The target was a VOC domain-containing protein from Chloroflexota.

Target sequence: MAAVVRCQHICLLTDRLRETRDFYANTLGLTPAYYDETVGVLAITLADGFVLRFEAKGPPEPDGIRFIGLELSSFEAVDDLYEELARRILIVEDLRARYATAKGPYGFIIADPNGYRLKLFKYGPKVQP

Starting nanobody (VHH) sequence, numbered sequentially like the target: QVQLQESGGGLVQAGGSLRLSCAASGRTEGITIMAWFRQTPGKEREFVAAIHMRSGVTLYADSVKGRLTISRGNAKNTVSLQMNVLKPDDTAVYYCAAQRLYNGEYTIYWGQGTQVTVSS

Folding the sequences together gives this model.
Amino acid sequence: MAAVVRCQHICLLTDRLRETRDFYANTLGLTPAYYDETVGVLAITLADGFVLRFEAKGPPEPDGIRFIGLELSSFEAVDDLYEELARRILIVEDLRARYATAKGPYGFIIADPNGYRLKLFKYGPKVQP
Amino acid sequence: QVQLQESGGGLVQAGGSLRLSCAASGRTEGITIMAWFRQTPGKEREFVAAIHMRSGVTLYADSVKGRLTISRGNAKNTVSLQMNVLKPDDTAVYYCAAQRLYNGEYTIYWGQGTQVTVSS
């Protein structure tokens, strides 16, 4: 019986491939596994093997994507990244207070250069009731 | 290095409309996003809306979808916030923000704010 085993990648449109590469690499610390401006491809492989892929084949279309969830390794990592980014990057939504003691995504939401919302999070609660 | 000036705030009855404007001046090259936040006394500043300045892609807080519209103005590095069907809960100081990318570094600049008061 054939079975789907995982979501291995997603491919998103961009019209600013270099800016997108720089954002993920330099701002989020996600070094691309593959980047080629001539082919028009950026691929970022996460630690678990999932690939976030961008192709320079049209304008970005973020409206159909509520957010992309990027799980961090710990609650401390979420807080550390928030403190680093909040001085420089607009925070679209801060979820940390809401999920400090409740089950849910302890984290925050930012936008990448294309307008894709990124939820940077760890499933909580951070503090056990 | 970037100065932001808001305008258009004021007193309005519930159900009414206001249009806020924000213009960036100074070192405006590299502004990637302009946005509106709001704050009521004793609460944290709350995201309202943002627009990517080159693409026009917009983002809205869930609480304002369908009532508030962010758009780029006619002048370079200008944005506006059209506010319709205003509610007393929309009363706040509205701040313009700009995110600038320069030499691989992002920086946020904030305006001084403009008061919006919605009476019942």
């Amino acid at each position: 019986m054939a079975a789907v085993v995982r979501c291995q990648h997603i491919c998103l449109l961009t019209d600013r491939l270099r800016e997108t590469r720089d954002f993920y690499a330099n701002t989020l610390g996600l070094t691309p596994a593959y980047y080629d401006e001539t082919v028009g491809v950026l691929a970022i492989t996460l630690a678990d093997g999932f690939v976030l892929r961008f192709e320079a084949k049209g304008p970005p279309e973020p409206d159909g994507i509520r957010f992309i969830g990027l799980e961090l390794s710990s609650f401390e990592a979420v807080d550390d990244l928030y403190e680093e980014l909040a001085r420089r990057i607009l925070i679209v939504e801060d979820l940390r207070a809401r999920y400090a003691t409740a089950k849910g995504p302890y984290g925050f939401i930012i936008a990448d250069p294309n307008g894709y919302r990124l939820k940077l999070f760890k499933y909580g609660p951070k503090v056990q009731p | 290095q970037v100065q932001l000036q808001e305008s258009g705030g004021g007193l309005v009855q519930a159900g009414g409309s206001l249009r806020l404007s924000c213009a960036a001046s100074g070192r405006t090259e590299g502004i990637t996003i302009m946005a509106w936040f709001r704050q009521t006394p004793g609460k944290e500043r709350e995201f309202v809306a943002a627009i990517h300045m080159r693409s026009g892609v917009t983002l809205y807080a869930d609480s304002v979808k369908g009532r508030l519209t962010i758009s780029r103005g006619n002048a370079k590095n200008t944005v506006s916030l059209q506010m319709n069907v205003l509610k007393p809960d929309d009363t706040a100081v509205y701040y313009c923000a700009a995110q600038r990318l320069y030499n691989g570094e992002y920086t946020i600049y904030w305006g001084q704010g403009t008061q919006v008061t919605v009476s019942s």

All structures and binding outcomes here were computed predictions, not measurements.

With Y106W in the binder's CDR3, predicted affinity fell sharply against the starting design, which remained the template. The tyrosine had rested against target F23, R88 and I89, whereas the variant could not be placed reliably. The larger indole may not have fitted this site.

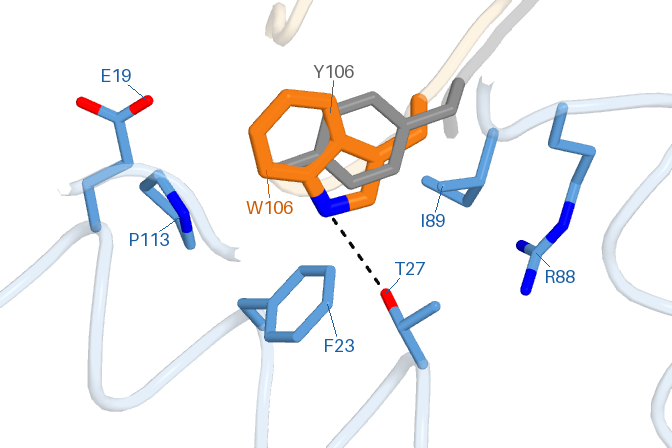
Y106W (old side chain gray, new orange) with target F23, R88 and I89 (blue). The close-ups each come from a single predicted structure, whose polar contacts are dashed; the text goes by what most predictions agree on, which may be fewer bonds.

H52E+R54N+Y106R+I108E also brought a steep fall in predicted affinity. In the template, H52 hydrogen-bonded to the target's D112 backbone, R54 paired with target E19, and Y106 and I108 both lay against target R88 and I89. No dependable complex emerged, and no single substitution could be blamed.

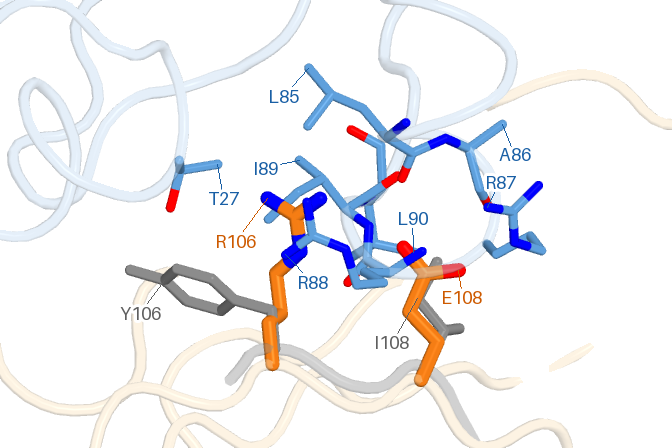
Y106R and I108E, overlaid on the template's pose, with target R87 to L90.

Predicted affinity held steady with T107D, which was not adopted. Threonine and aspartate alike only grazed target R88, so the added negative charge formed no salt bridge despite the nearby arginine.

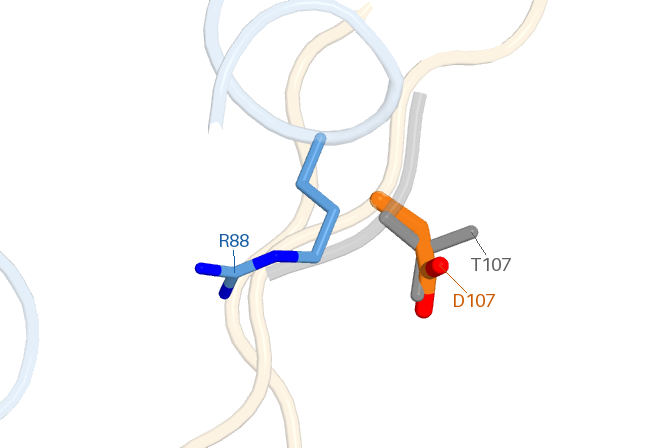
T107D beside target R88.

For S55E+L59D+Q99W, predicted affinity fell far below the template's. Binder S55 had been peripheral, but L59 had leaned on target R117, and Q99 had contacted target I89 and L90 while hydrogen-bonding to the latter's backbone. Disturbing that bond was one possible cause, although the variant's placement was too uncertain to tell.

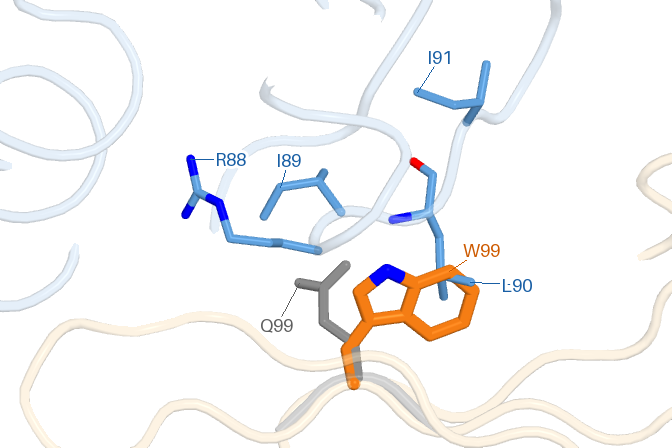
Q99W, overlaid on the template's pose, with target R88 to I91.

S55Y in CDR2 raised predicted affinity, and this variant became the template. Where serine had scarcely reached target R16, tyrosine lay against target D15, P60 and N114 and hydrogen-bonded to D15. Its reach apparently outweighed costs elsewhere: binder H52 lost its packing against target P113, binder Y60 lost its backbone hydrogen bond to target R117, and binder D62 approached the like charge of target E93.

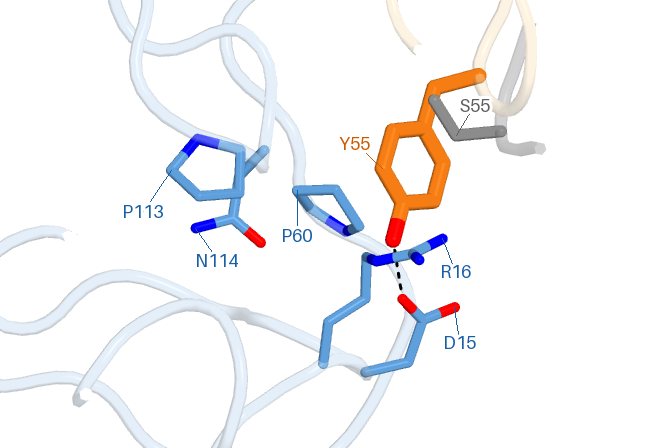
S55Y with target D15, R16, P60 and N114.

R54E left predicted affinity about level and was not kept. An arginine lying against target R16, positive charge beside positive charge, gave way to a salt bridge, and binder Y55 gained a hydrogen bond to R16. These favorable-looking contacts did not explain the lack of benefit.

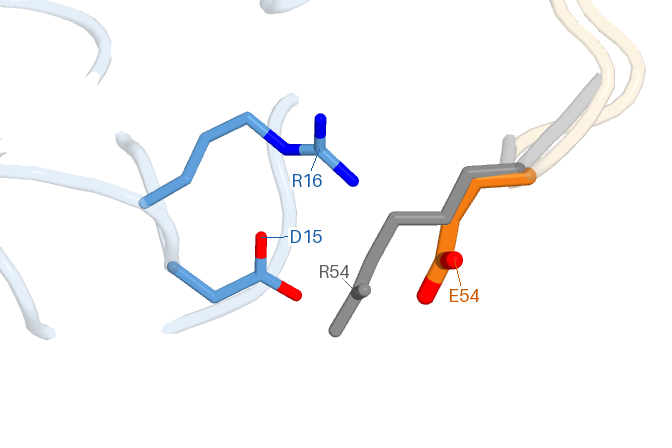
R54E beside target D15 and R16.

H52E alone lowered predicted affinity greatly. Histidine's hydrogen bond to the target backbone, at P113 in this template, was exchanged for a salt bridge with target R16. Neighbors also shifted, with binder R54 pairing with target D15 and binder Y55 leaving target N114. The new charge pairs seemed unable to replace histidine's fit against the loop.

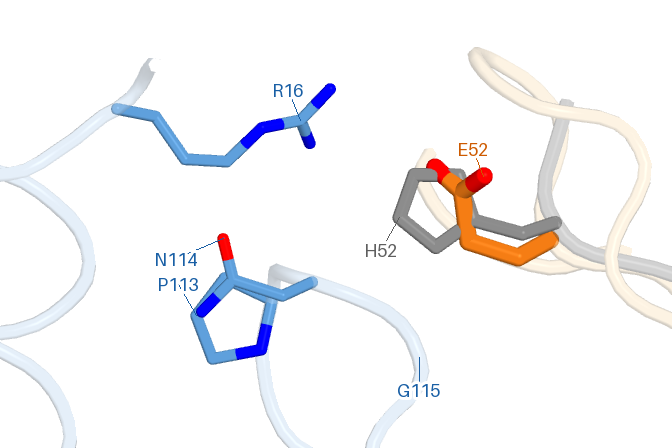
H52E with target R16, P113, N114 and G115.

Predicted affinity fell heavily with T58P+L59S+Y106I+I108Y. Binder T58 had made little contact, but L59 had covered target V92 and R117, and Y106 and I108 had together engaged target F23 and the R87 to L90 loop. Reshaping several packing surfaces at once plausibly spoiled the fit, and no reliable binding mode was found.

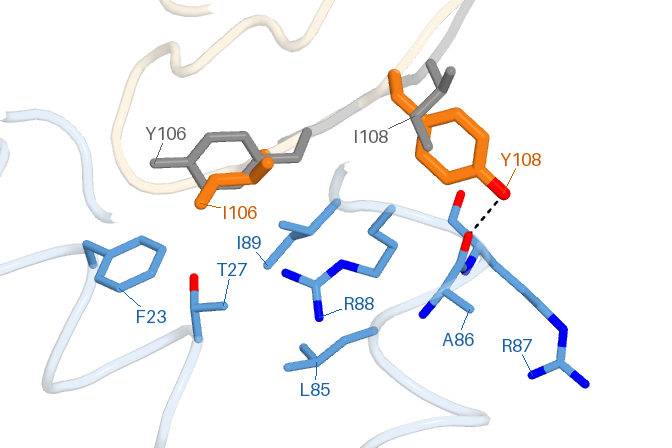
I108Y and Y106I with target F23, R87, R88 and I89.

With E29L+T32V+H52Y+I108V, predicted affinity rose, and all four substitutions entered the template. Binder L29 and V32 made no lasting target contact. Y52 hydrogen-bonded to the target backbone at D112 rather than P113 and settled against target P113 and G115. V108 kept isoleucine's packing along target R87 to L90 and added a hydrogen bond between its own backbone and that of R87, perhaps because a smaller side chain let the chains approach. Binder Y60 also regained its bond to target R117, while binder Y55 lost its bond to target D15. The gain could not be assigned to any one substitution.

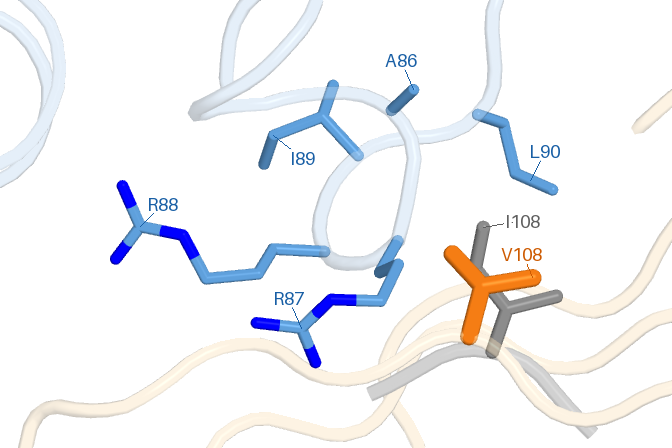
I108V along target A86 to L90.

A large fall in predicted affinity followed I33L+Y55F+T58D+Y106F. In the template, I33 met target L90, Y55 met target R16, T58 skimmed target D63, and Y106 occupied its site by target F23. Although three substitutions were chemically conservative, the complex could not be modelled with confidence, leaving the cause unresolved.

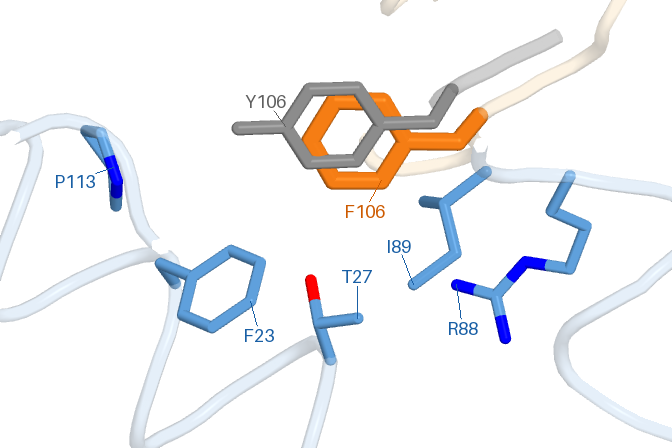
Y106F with target F23, T27, R88 and I89.

Y52R sent predicted affinity sharply down. Arginine still touched target P113 and bonded to its backbone, but gave up tyrosine's contacts with target D112 and G115. It formed a salt bridge with target E19 while bringing positive charge close to target R16. Together with H52E, this suggested that the site suited a neutral ring better than either charge.

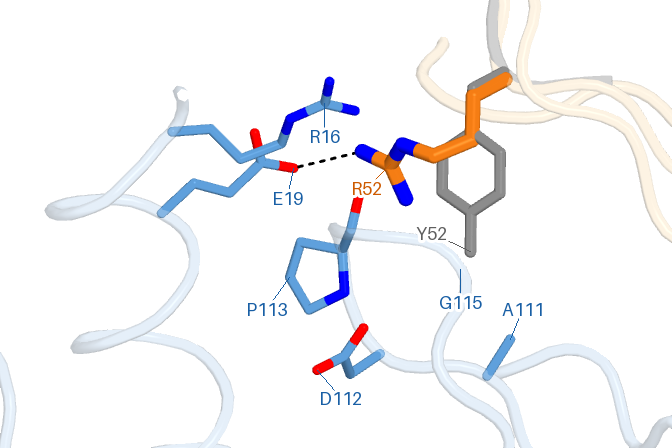
Y52R with target R16, E19, D112, P113 and G115.

On its own, Y106F lowered predicted affinity. Phenylalanine stayed against target R88 and I89 but lost F23, and a new backbone hydrogen bond between binder T107 and target R88 did not compensate. Given the tryptophan result, tyrosine appeared to have the length and shape to span this site without crowding it.

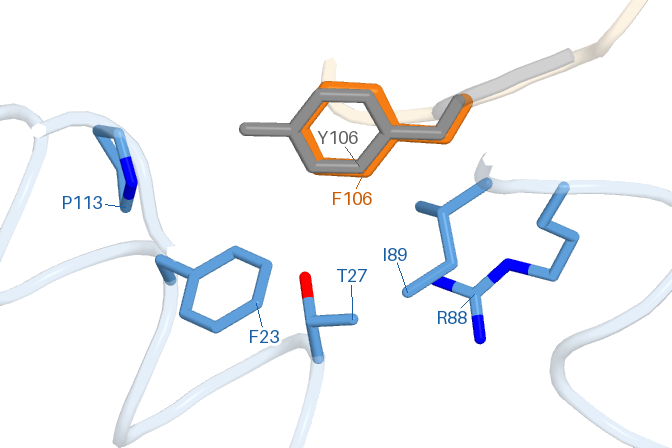
Y106F beside target F23, R88, I89 and P113.

Predicted affinity rose with I33V+Y55S+V57I, which became the template. Binder V33 preserved the contact with target L90, while the return to serine at position 55 largely released target R16. I57 pressed against target P60 and P62, whose nonpolar rings suit an aliphatic side chain, where valine had made only glancing contacts. The individual contributions were not separated, but the once helpful Y55 was dispensable in this combination.

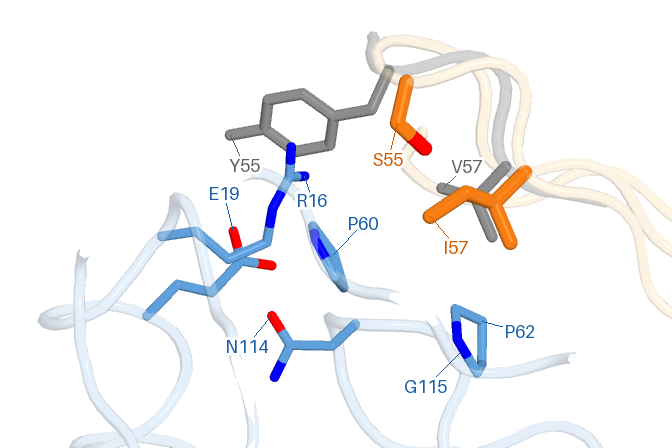
V57I and Y55S with target R16, P60 and P62.

Y52W+L59P+L101T+Y106M produced a deep fall in predicted affinity. It replaced both binder tyrosines already seen to be sensitive, shortened the leucine lying against target E19, and put proline at the lightly engaged position 59. Any of these could have contributed, and the variant had no trustworthy placement.

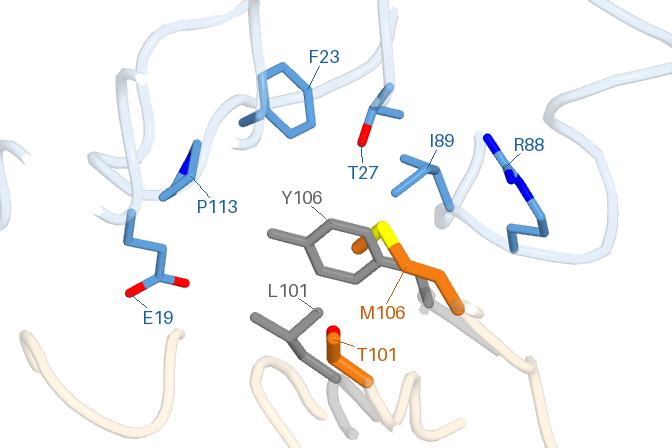
Y106M and L101T, overlaid on the template's pose, with target E19, F23, R88 and I89.

T107V made no appreciable difference to predicted affinity, and the template stood. Both side chains merely brushed target R87 and R88. As with aspartate earlier, this position seemed to contribute little despite lying between two closely engaged binder residues.

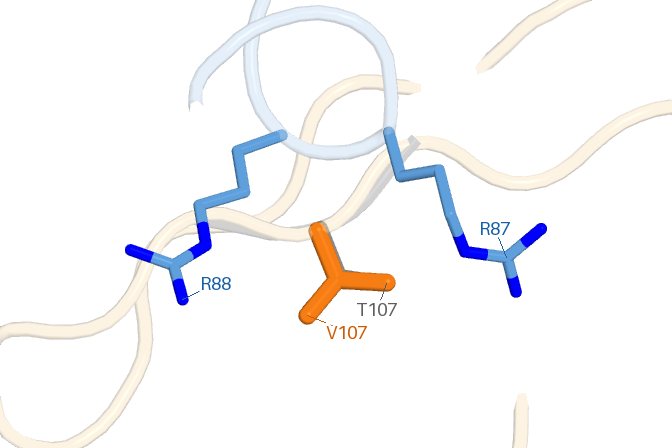
T107V beside target R87 and R88.

After the reversion I57V, predicted affinity was essentially unchanged, and isoleucine stayed in the template. Valine retained target P62 but lost P60. That contact therefore seemed to matter little, suggesting that the earlier gain owed more to I33V, Y55S or both.

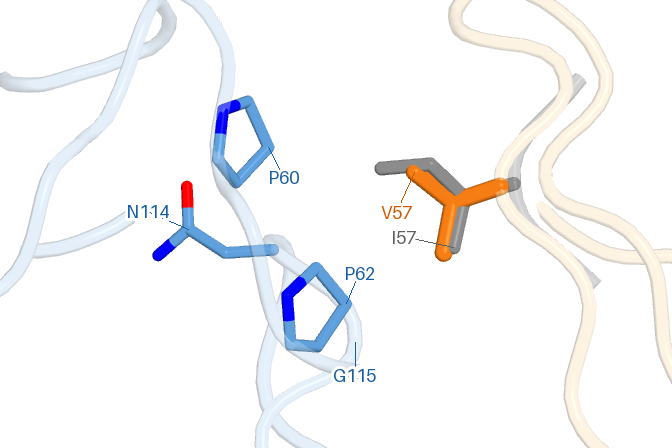
I57V with target P60 and P62.

With I57K+T58N+T107Q+V108Y, predicted affinity fell steeply. The variant introduced a charge where binder I57 had met the two target prolines, and a bulky ring where V108 had hugged target R87 to L90. Crowding at that loop was plausible, but no confident structure was obtained to support it.

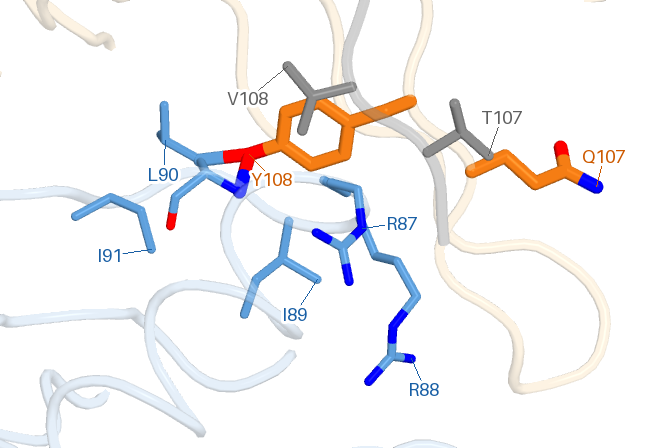
V108Y and T107Q with target R87 to I91.

The best design overall was the template established by I33V+Y55S+V57I. It differed from the start by E29L+T32V+I33V+H52Y+V57I+I108V, with a far higher predicted affinity and a confidently modelled interface.

Final sequence: QVQLQESGGGLVQAGGSLRLSCAASGRTLGIVVMAWFRQTPGKEREFVAAIYMRSGITLYADSVKGRLTISRGNAKNTVSLQMNVLKPDDTAVYYCAAQRLYNGEYTVYWGQGTQVTVSS

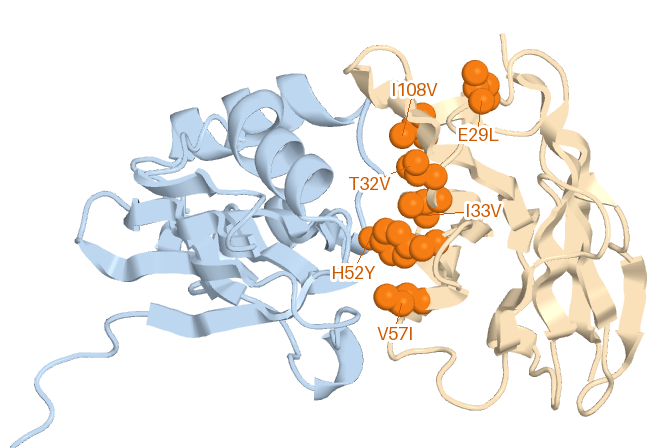
The final complex, with the target pale blue, the binder pale orange and side chains that differ from the start as orange spheres.

The predictions favored a binder that gripped two target loops through close packing and hydrogen bonds to their backbones. Along target R87 to L90, this meant tyrosine at binder position 106, reaching across to target F23, accompanied by a compact aliphatic residue at 108. Binder V33, F37 and Q99 gathered around target L90, with Q99 bonding to its backbone. Along target D112 to G115, the preference was for a neutral, hydrogen-bonding ring at binder position 52, tyrosine in the best design. Binder F47, Y60, D62 and L101 added contacts with target V92, R117, R66 and E19, respectively, though none was tested alone.

Binder positions 54, 57 and 107 tolerated the single substitutions tried, and the value of tyrosine at 55 seemed to depend on its surroundings. The predictions disfavored either charge at 52 and both tryptophan and phenylalanine at 106. Bulky or charged residues at 108 also accompanied large losses, though only in combinations. Above all, they favored preserving the fit against these loops over adding salt bridges, since no single substitution that created one raised predicted affinity.